Biochemist: How does the starting nanobody sit on its target, an excisionase from Photobacterium?

Target sequence: MMNIYQVEPNKWVSNVLIEAITGLTERRIKEYRMYAWQEGIHFKHASPKGTNGTTAKLMYNRIEIDRFFDNNKRVS

Starting nanobody: QLQLVESGGGLVQAGGSMRLSCAASGSISNSIMGWHRQAPGKQRELVAAIYGENPGYDDSVKGRFTISRDNTKNTVYLQMNSLKVEDTAVYYCARLNLRLGMWQYWGQGTQVTVSS

Structural biologist: All structures and binding outcomes here are computed, not measured. Numbering runs sequentially along each chain, without an antibody scheme.

The binder lies against a target helix, with I32 on target I21, L46 on V16, Y51 on A20 and L96 on L17. Binder Y57 hydrogen-bonds through its backbone to target N15 and E19. Binder D58 pairs with target K57, and binder K62 with target E19 and E26, while binder D59 sits near the like charge of E26.

Biochemist: What does the mutation D58L do?

Structural biologist: It removes the CDR2 aspartate that forms a salt bridge with target K57. The variant ranks far lower and has no reliable pose. Leucine cannot pair with lysine, so that charge probably helps anchor the binder.

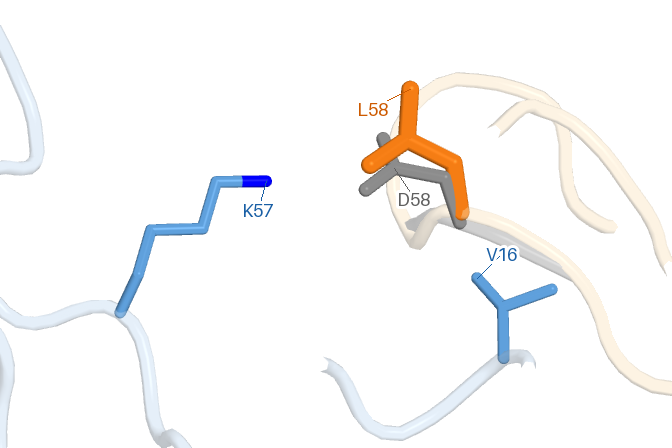
D58L overlaid on the parent pose near target V16 and K57, with the old side chain gray, the new one orange and target residues blue. The close-ups each come from a single predicted structure, whose polar contacts are dashed; a bond that most other predictions lack is treated as absent in the text.

Biochemist: And N54D?

Structural biologist: N54, in CDR2, rests against target A20 and G23. This variant is a poorer predicted binder, and its placement is uncertain. Aspartate has nearly the same shape, so the likely trouble is a negative charge near the carbonyls at the helix end.

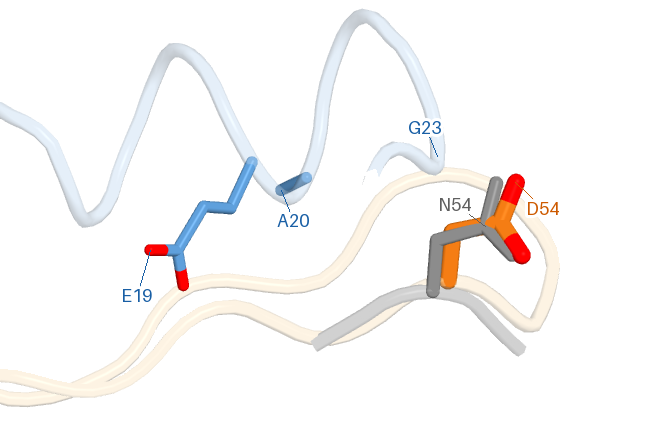
N54D beside target E19, A20 and G23.

Biochemist: What about G56Y?

Structural biologist: This CDR2 glycine only grazes target V16, E19 and A20. Tyrosine ranks much worse. No dependable pose emerges, plausibly because the ring has no room between the binder backbone and the helix.

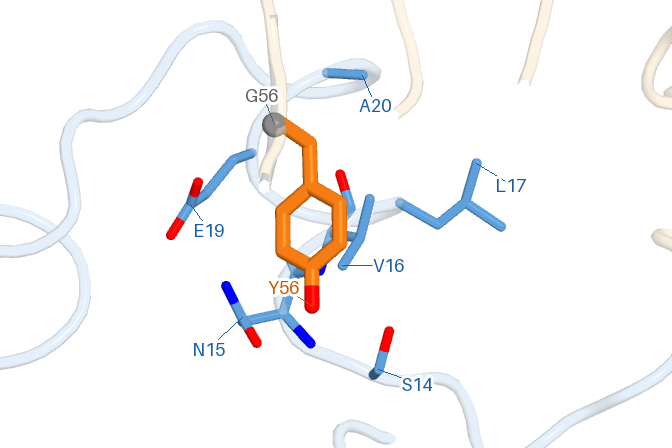
G56Y overlaid on the parent pose, with target residues including V16, E19 and A20.

Biochemist: How does L96F fare?

Structural biologist: L96, in CDR3, lies against target L17. The variant ranks higher and becomes the parent sequence. Phenylalanine keeps that contact and also reaches target R62, suggesting that the larger, flat side chain covers this patch more fully.

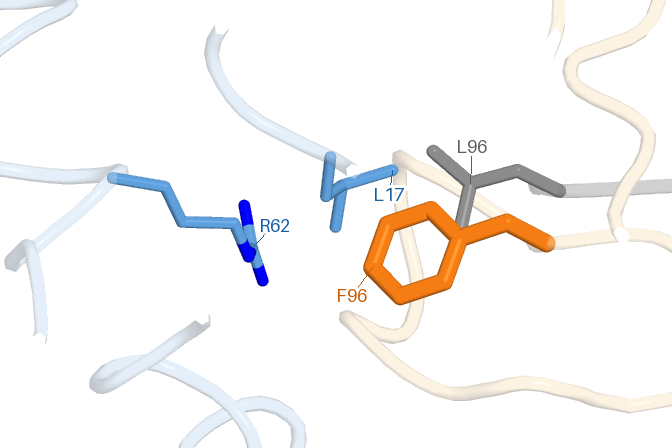
L96F with target L17 and R62.

Biochemist: What happens with G56A?

Structural biologist: It adds just a methyl where glycine skims target V16, E19 and A20. The result is inferior by the score. Alanine presses on all three, but binder Y51 leaves target A20, binder Y57 loses its bond to N15, and binder K62 its salt bridge to E19. Even a methyl seems to wedge the surfaces apart.

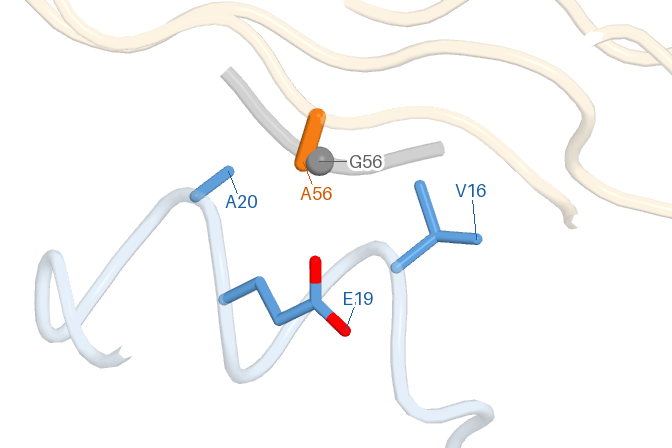
G56A with target V16, E19 and A20.

Biochemist: And L100S, in CDR3?

Structural biologist: L100 has no consistent contact with the target. The serine variant is a better predicted binder, so it joins L96F in the parent sequence. Its backbone now hydrogen-bonds to the backbone of target N10; perhaps a smaller, polar residue lets the loop settle closer.

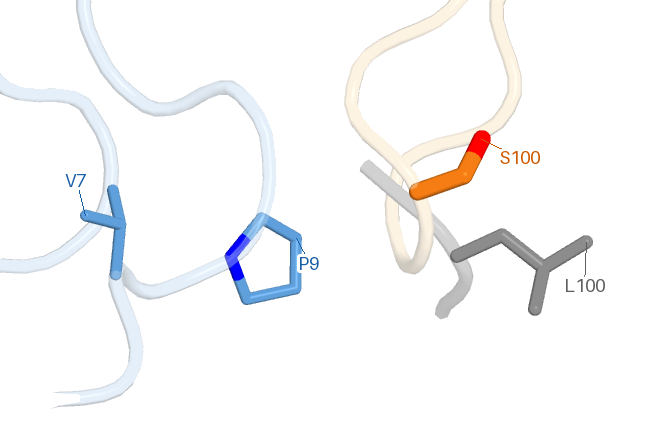
L100S near target V7 and P9.

Biochemist: What about P55K/W103I together?

Structural biologist: P55, in CDR2, brushes target E19 and A20, while W103, in CDR3, rests on target L17. The pair ranks far lower. K55 stays peripheral, and I103 makes no lasting contact. Binder Y51 also loses target A20, Y57 its bond to E19, and F96 its contact with target R62. Losing the tryptophan's broad surface is a plausible cause, but neither mutation is tested alone.

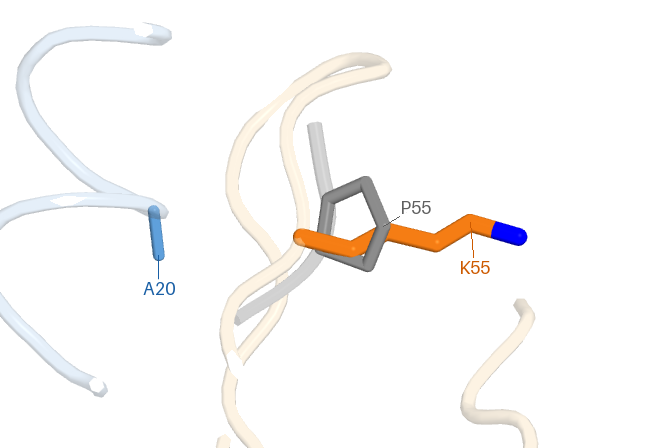
P55K near target A20, with the parent overlaid on the variant's pose.

Biochemist: How does G56L compare with the parent sequence?

Structural biologist: Leucine replaces the glycine lying just over target V16, E19 and A20. It is a much poorer predicted binder, with no convincing placement. As with alanine and tyrosine, crowding is the likely reason.

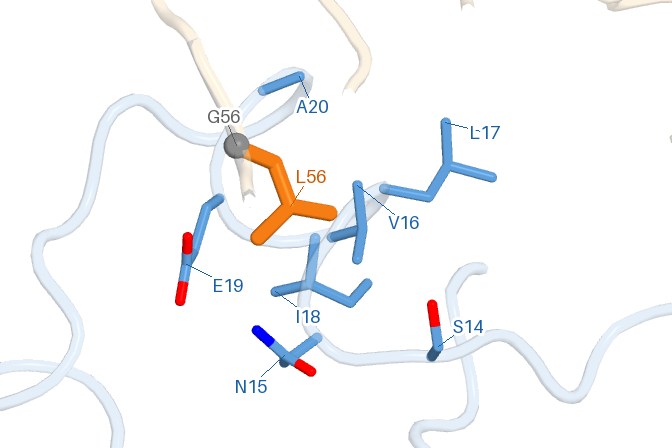
G56L overlaid on the parent pose, with target S14 through A20.

Biochemist: And the CDR3 glycine, with G101L?

Structural biologist: G101 lightly touches target N10 and R62. This variant ranks far worse. Leucine lies against target P9 and R62, but a backbone hydrogen bond from binder L98 to that arginine disappears. Added bulk or reduced backbone freedom may distort the loop.

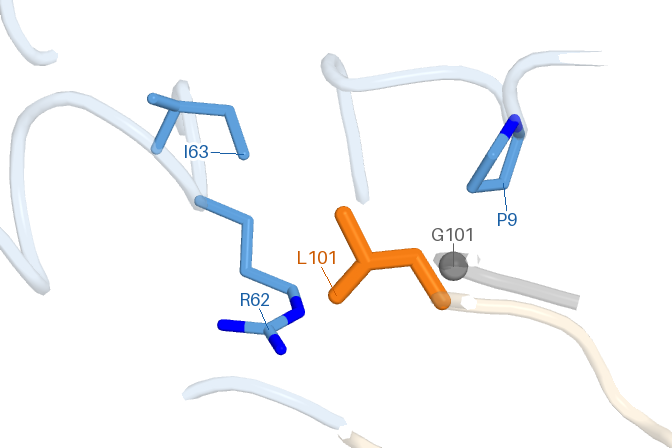
G101L near target P9, R62 and I63, with the parent overlaid on the variant's pose.

Biochemist: What does G56A do now that the parent sequence carries S100?

Structural biologist: The glycine still makes only glancing contact with target V16, E19 and A20. Here alanine ranks much lower. It contacts all three, while binder Y57 loses both backbone bonds and binder K62 its bridge to target E19. That again suggests too little room.

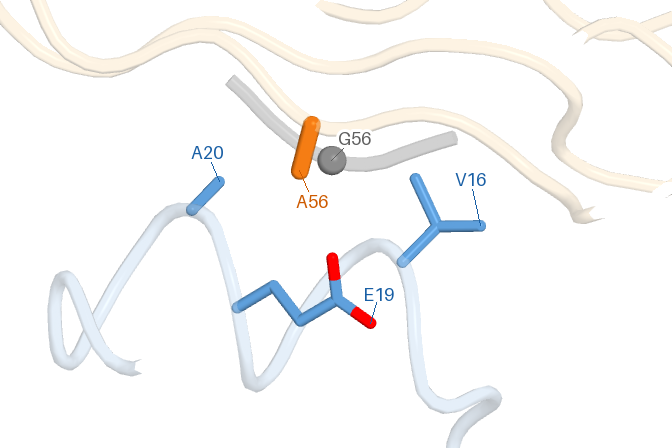
G56A in the S100 background, with target V16, E19 and A20.

Biochemist: What about P55L?

Structural biologist: The proline sits at the fringe of target E19 and A20. The ranking is essentially unchanged, and the parent sequence stays. Leucine is equally peripheral. Binder L46 gains contact with target L17, and binder N54 a hydrogen bond to the A20 backbone, without evident benefit.

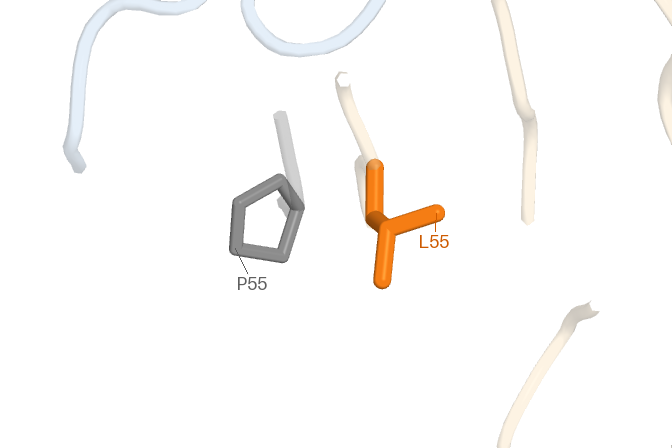
P55L, with no target residue close enough to draw.

Biochemist: And A49G/N54V?

Structural biologist: In CDR2, A49 grazes target V16 and A20, and N54 lies on A20 and G23. The variant is far inferior by the score and cannot be placed reliably. Glycine may loosen the strand, or branched valine may fit the helix end badly; their effects cannot be separated.

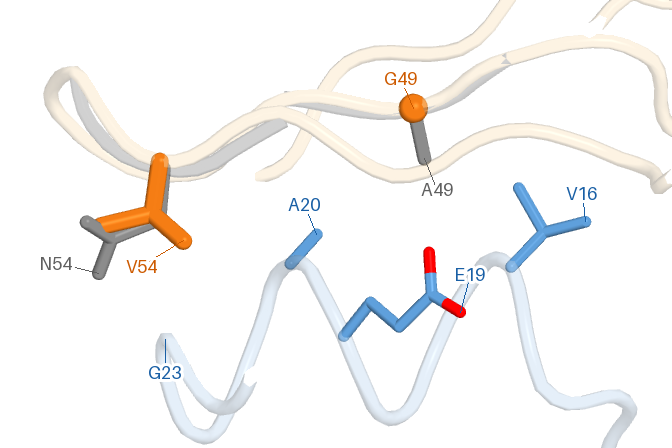
A49G/N54V overlaid on the parent pose, with target V16, E19, A20 and G23.

Biochemist: What comes of R99S?

Structural biologist: R99, in CDR3, has only slight contact with target P9 and R62. Serine ranks about the same and is not kept. It brushes the same residues, so the long side chain apparently contributes little.

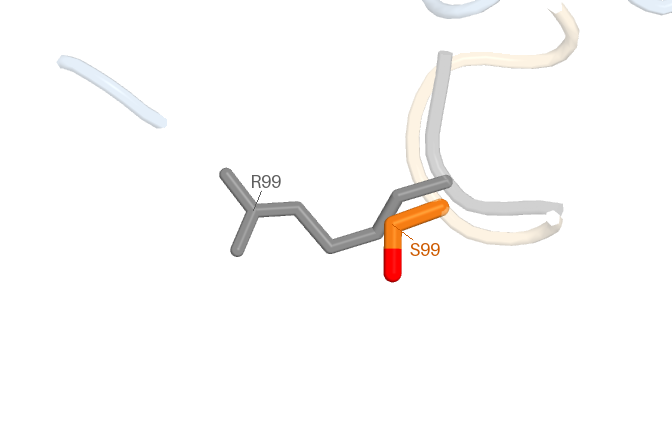
R99S, with no target residue within drawing distance.

Biochemist: How about Y57T/S100T?

Structural biologist: Both old residues bond through their backbones, Y57 to target N15 and E19, and S100 to target N10. The pair is superior by the score and becomes the parent sequence. T57 keeps both bonds, while T100 loses its bond and merely skims target P9, N10 and R62. These contacts do not explain the gain, and neither mutation can take sole credit.

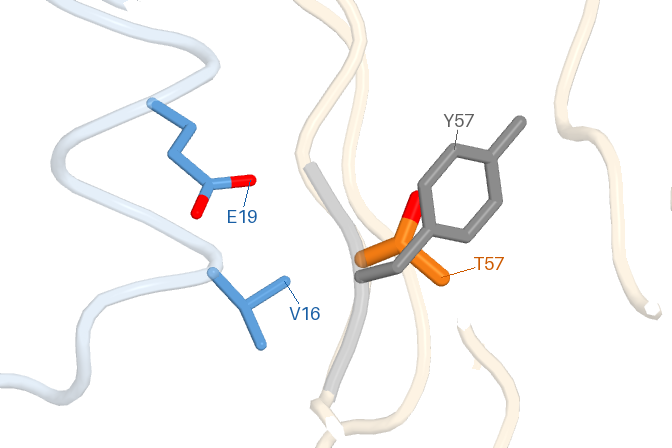
Y57T with target V16 and E19.

Biochemist: What if the charge is reversed, with R99D?

Structural biologist: Binder R99 now just brushes target R62. The variant ranks level with the parent sequence, which is retained. Aspartate grazes target P9 and R62 without forming a salt bridge, consistent with a position outside the main interface.

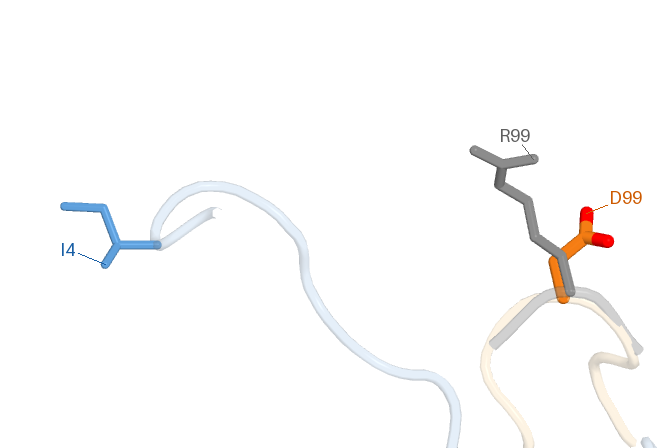
R99D with target I4.

Biochemist: And T57D/T100L?

Structural biologist: T57 holds the backbone bonds to target N15 and E19, and T100 lightly meets target P9, N10 and R62. This is a far poorer predicted binder. D57 keeps only the N15 bond and puts its charge near target E19, which loses its bridge to binder K62. L100 only grazes target P9. Repulsion is a likely factor, though leucine may contribute, having already ranked below serine at 100.

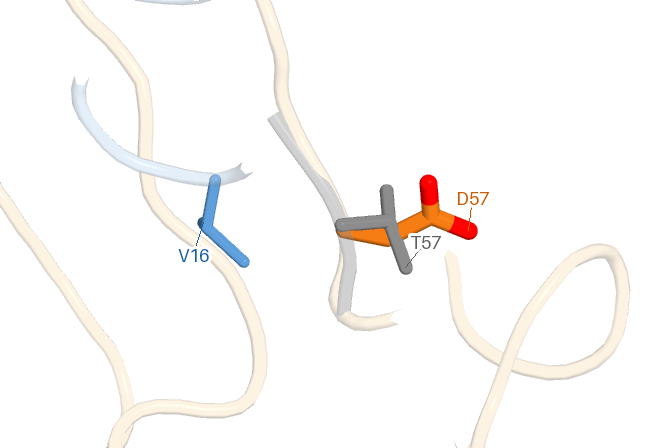
T57D near target V16, with the parent overlaid on the variant's pose.

Biochemist: What does P55V do?

Structural biologist: P55 still has marginal contact with target E19 and A20. The ranking hardly moves, so proline stays. Valine touches them just as lightly, and binder T57 loses its bond to target N15 at no apparent cost.

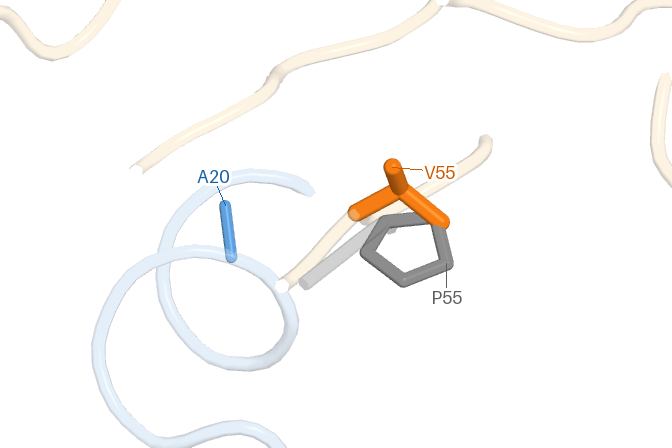
P55V with target A20.

Biochemist: Which design ranks highest overall?

Structural biologist: The one carrying Y57T/L96F/L100T relative to the start. It is a far better predicted binder than the starting design, and its interface is modelled with moderate confidence.

Final sequence: QLQLVESGGGLVQAGGSMRLSCAASGSISNSIMGWHRQAPGKQRELVAAIYGENPGTDDSVKGRFTISRDNTKNTVYLQMNSLKVEDTAVYYCARFNLRTGMWQYWGQGTQVTVSS

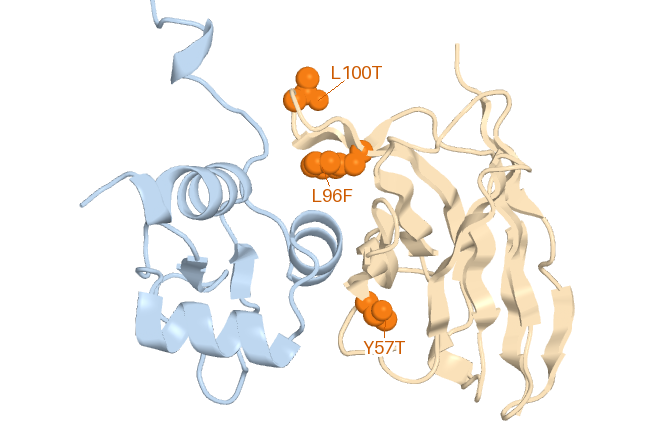
The whole final complex, with the target pale blue, the binder pale orange and side chains that differ from the start as orange spheres.

Biochemist: So what does this target want from a binder?

Structural biologist: The predictions favor a close fit along the target helix from N15 to T22. On the binder, that means glycine at 56, asparagine at 54 and backbone hydrogen bonds from 57, where threonine and tyrosine both serve. Binder I32, L46 and Y51 supply packing, and aromatic F96 and W103 cover target L17, with F96 also reaching target R62. Charges should complement: acidic binder D58 against target K57, and basic binder K62 against target E19.

In CDR3, they favor a small polar residue at 100 and glycine at 101, with the L98 backbone bonded to target R62. Binder position 99 tolerates serine or aspartate, and 55 leucine or valine. They disfavor any added bulk tried at 56 or 101, loss of the charge at 58, and aspartate at 54. Less certainly, because those mutations come in pairs, they also argue against aspartate at 57 and shrinking W103.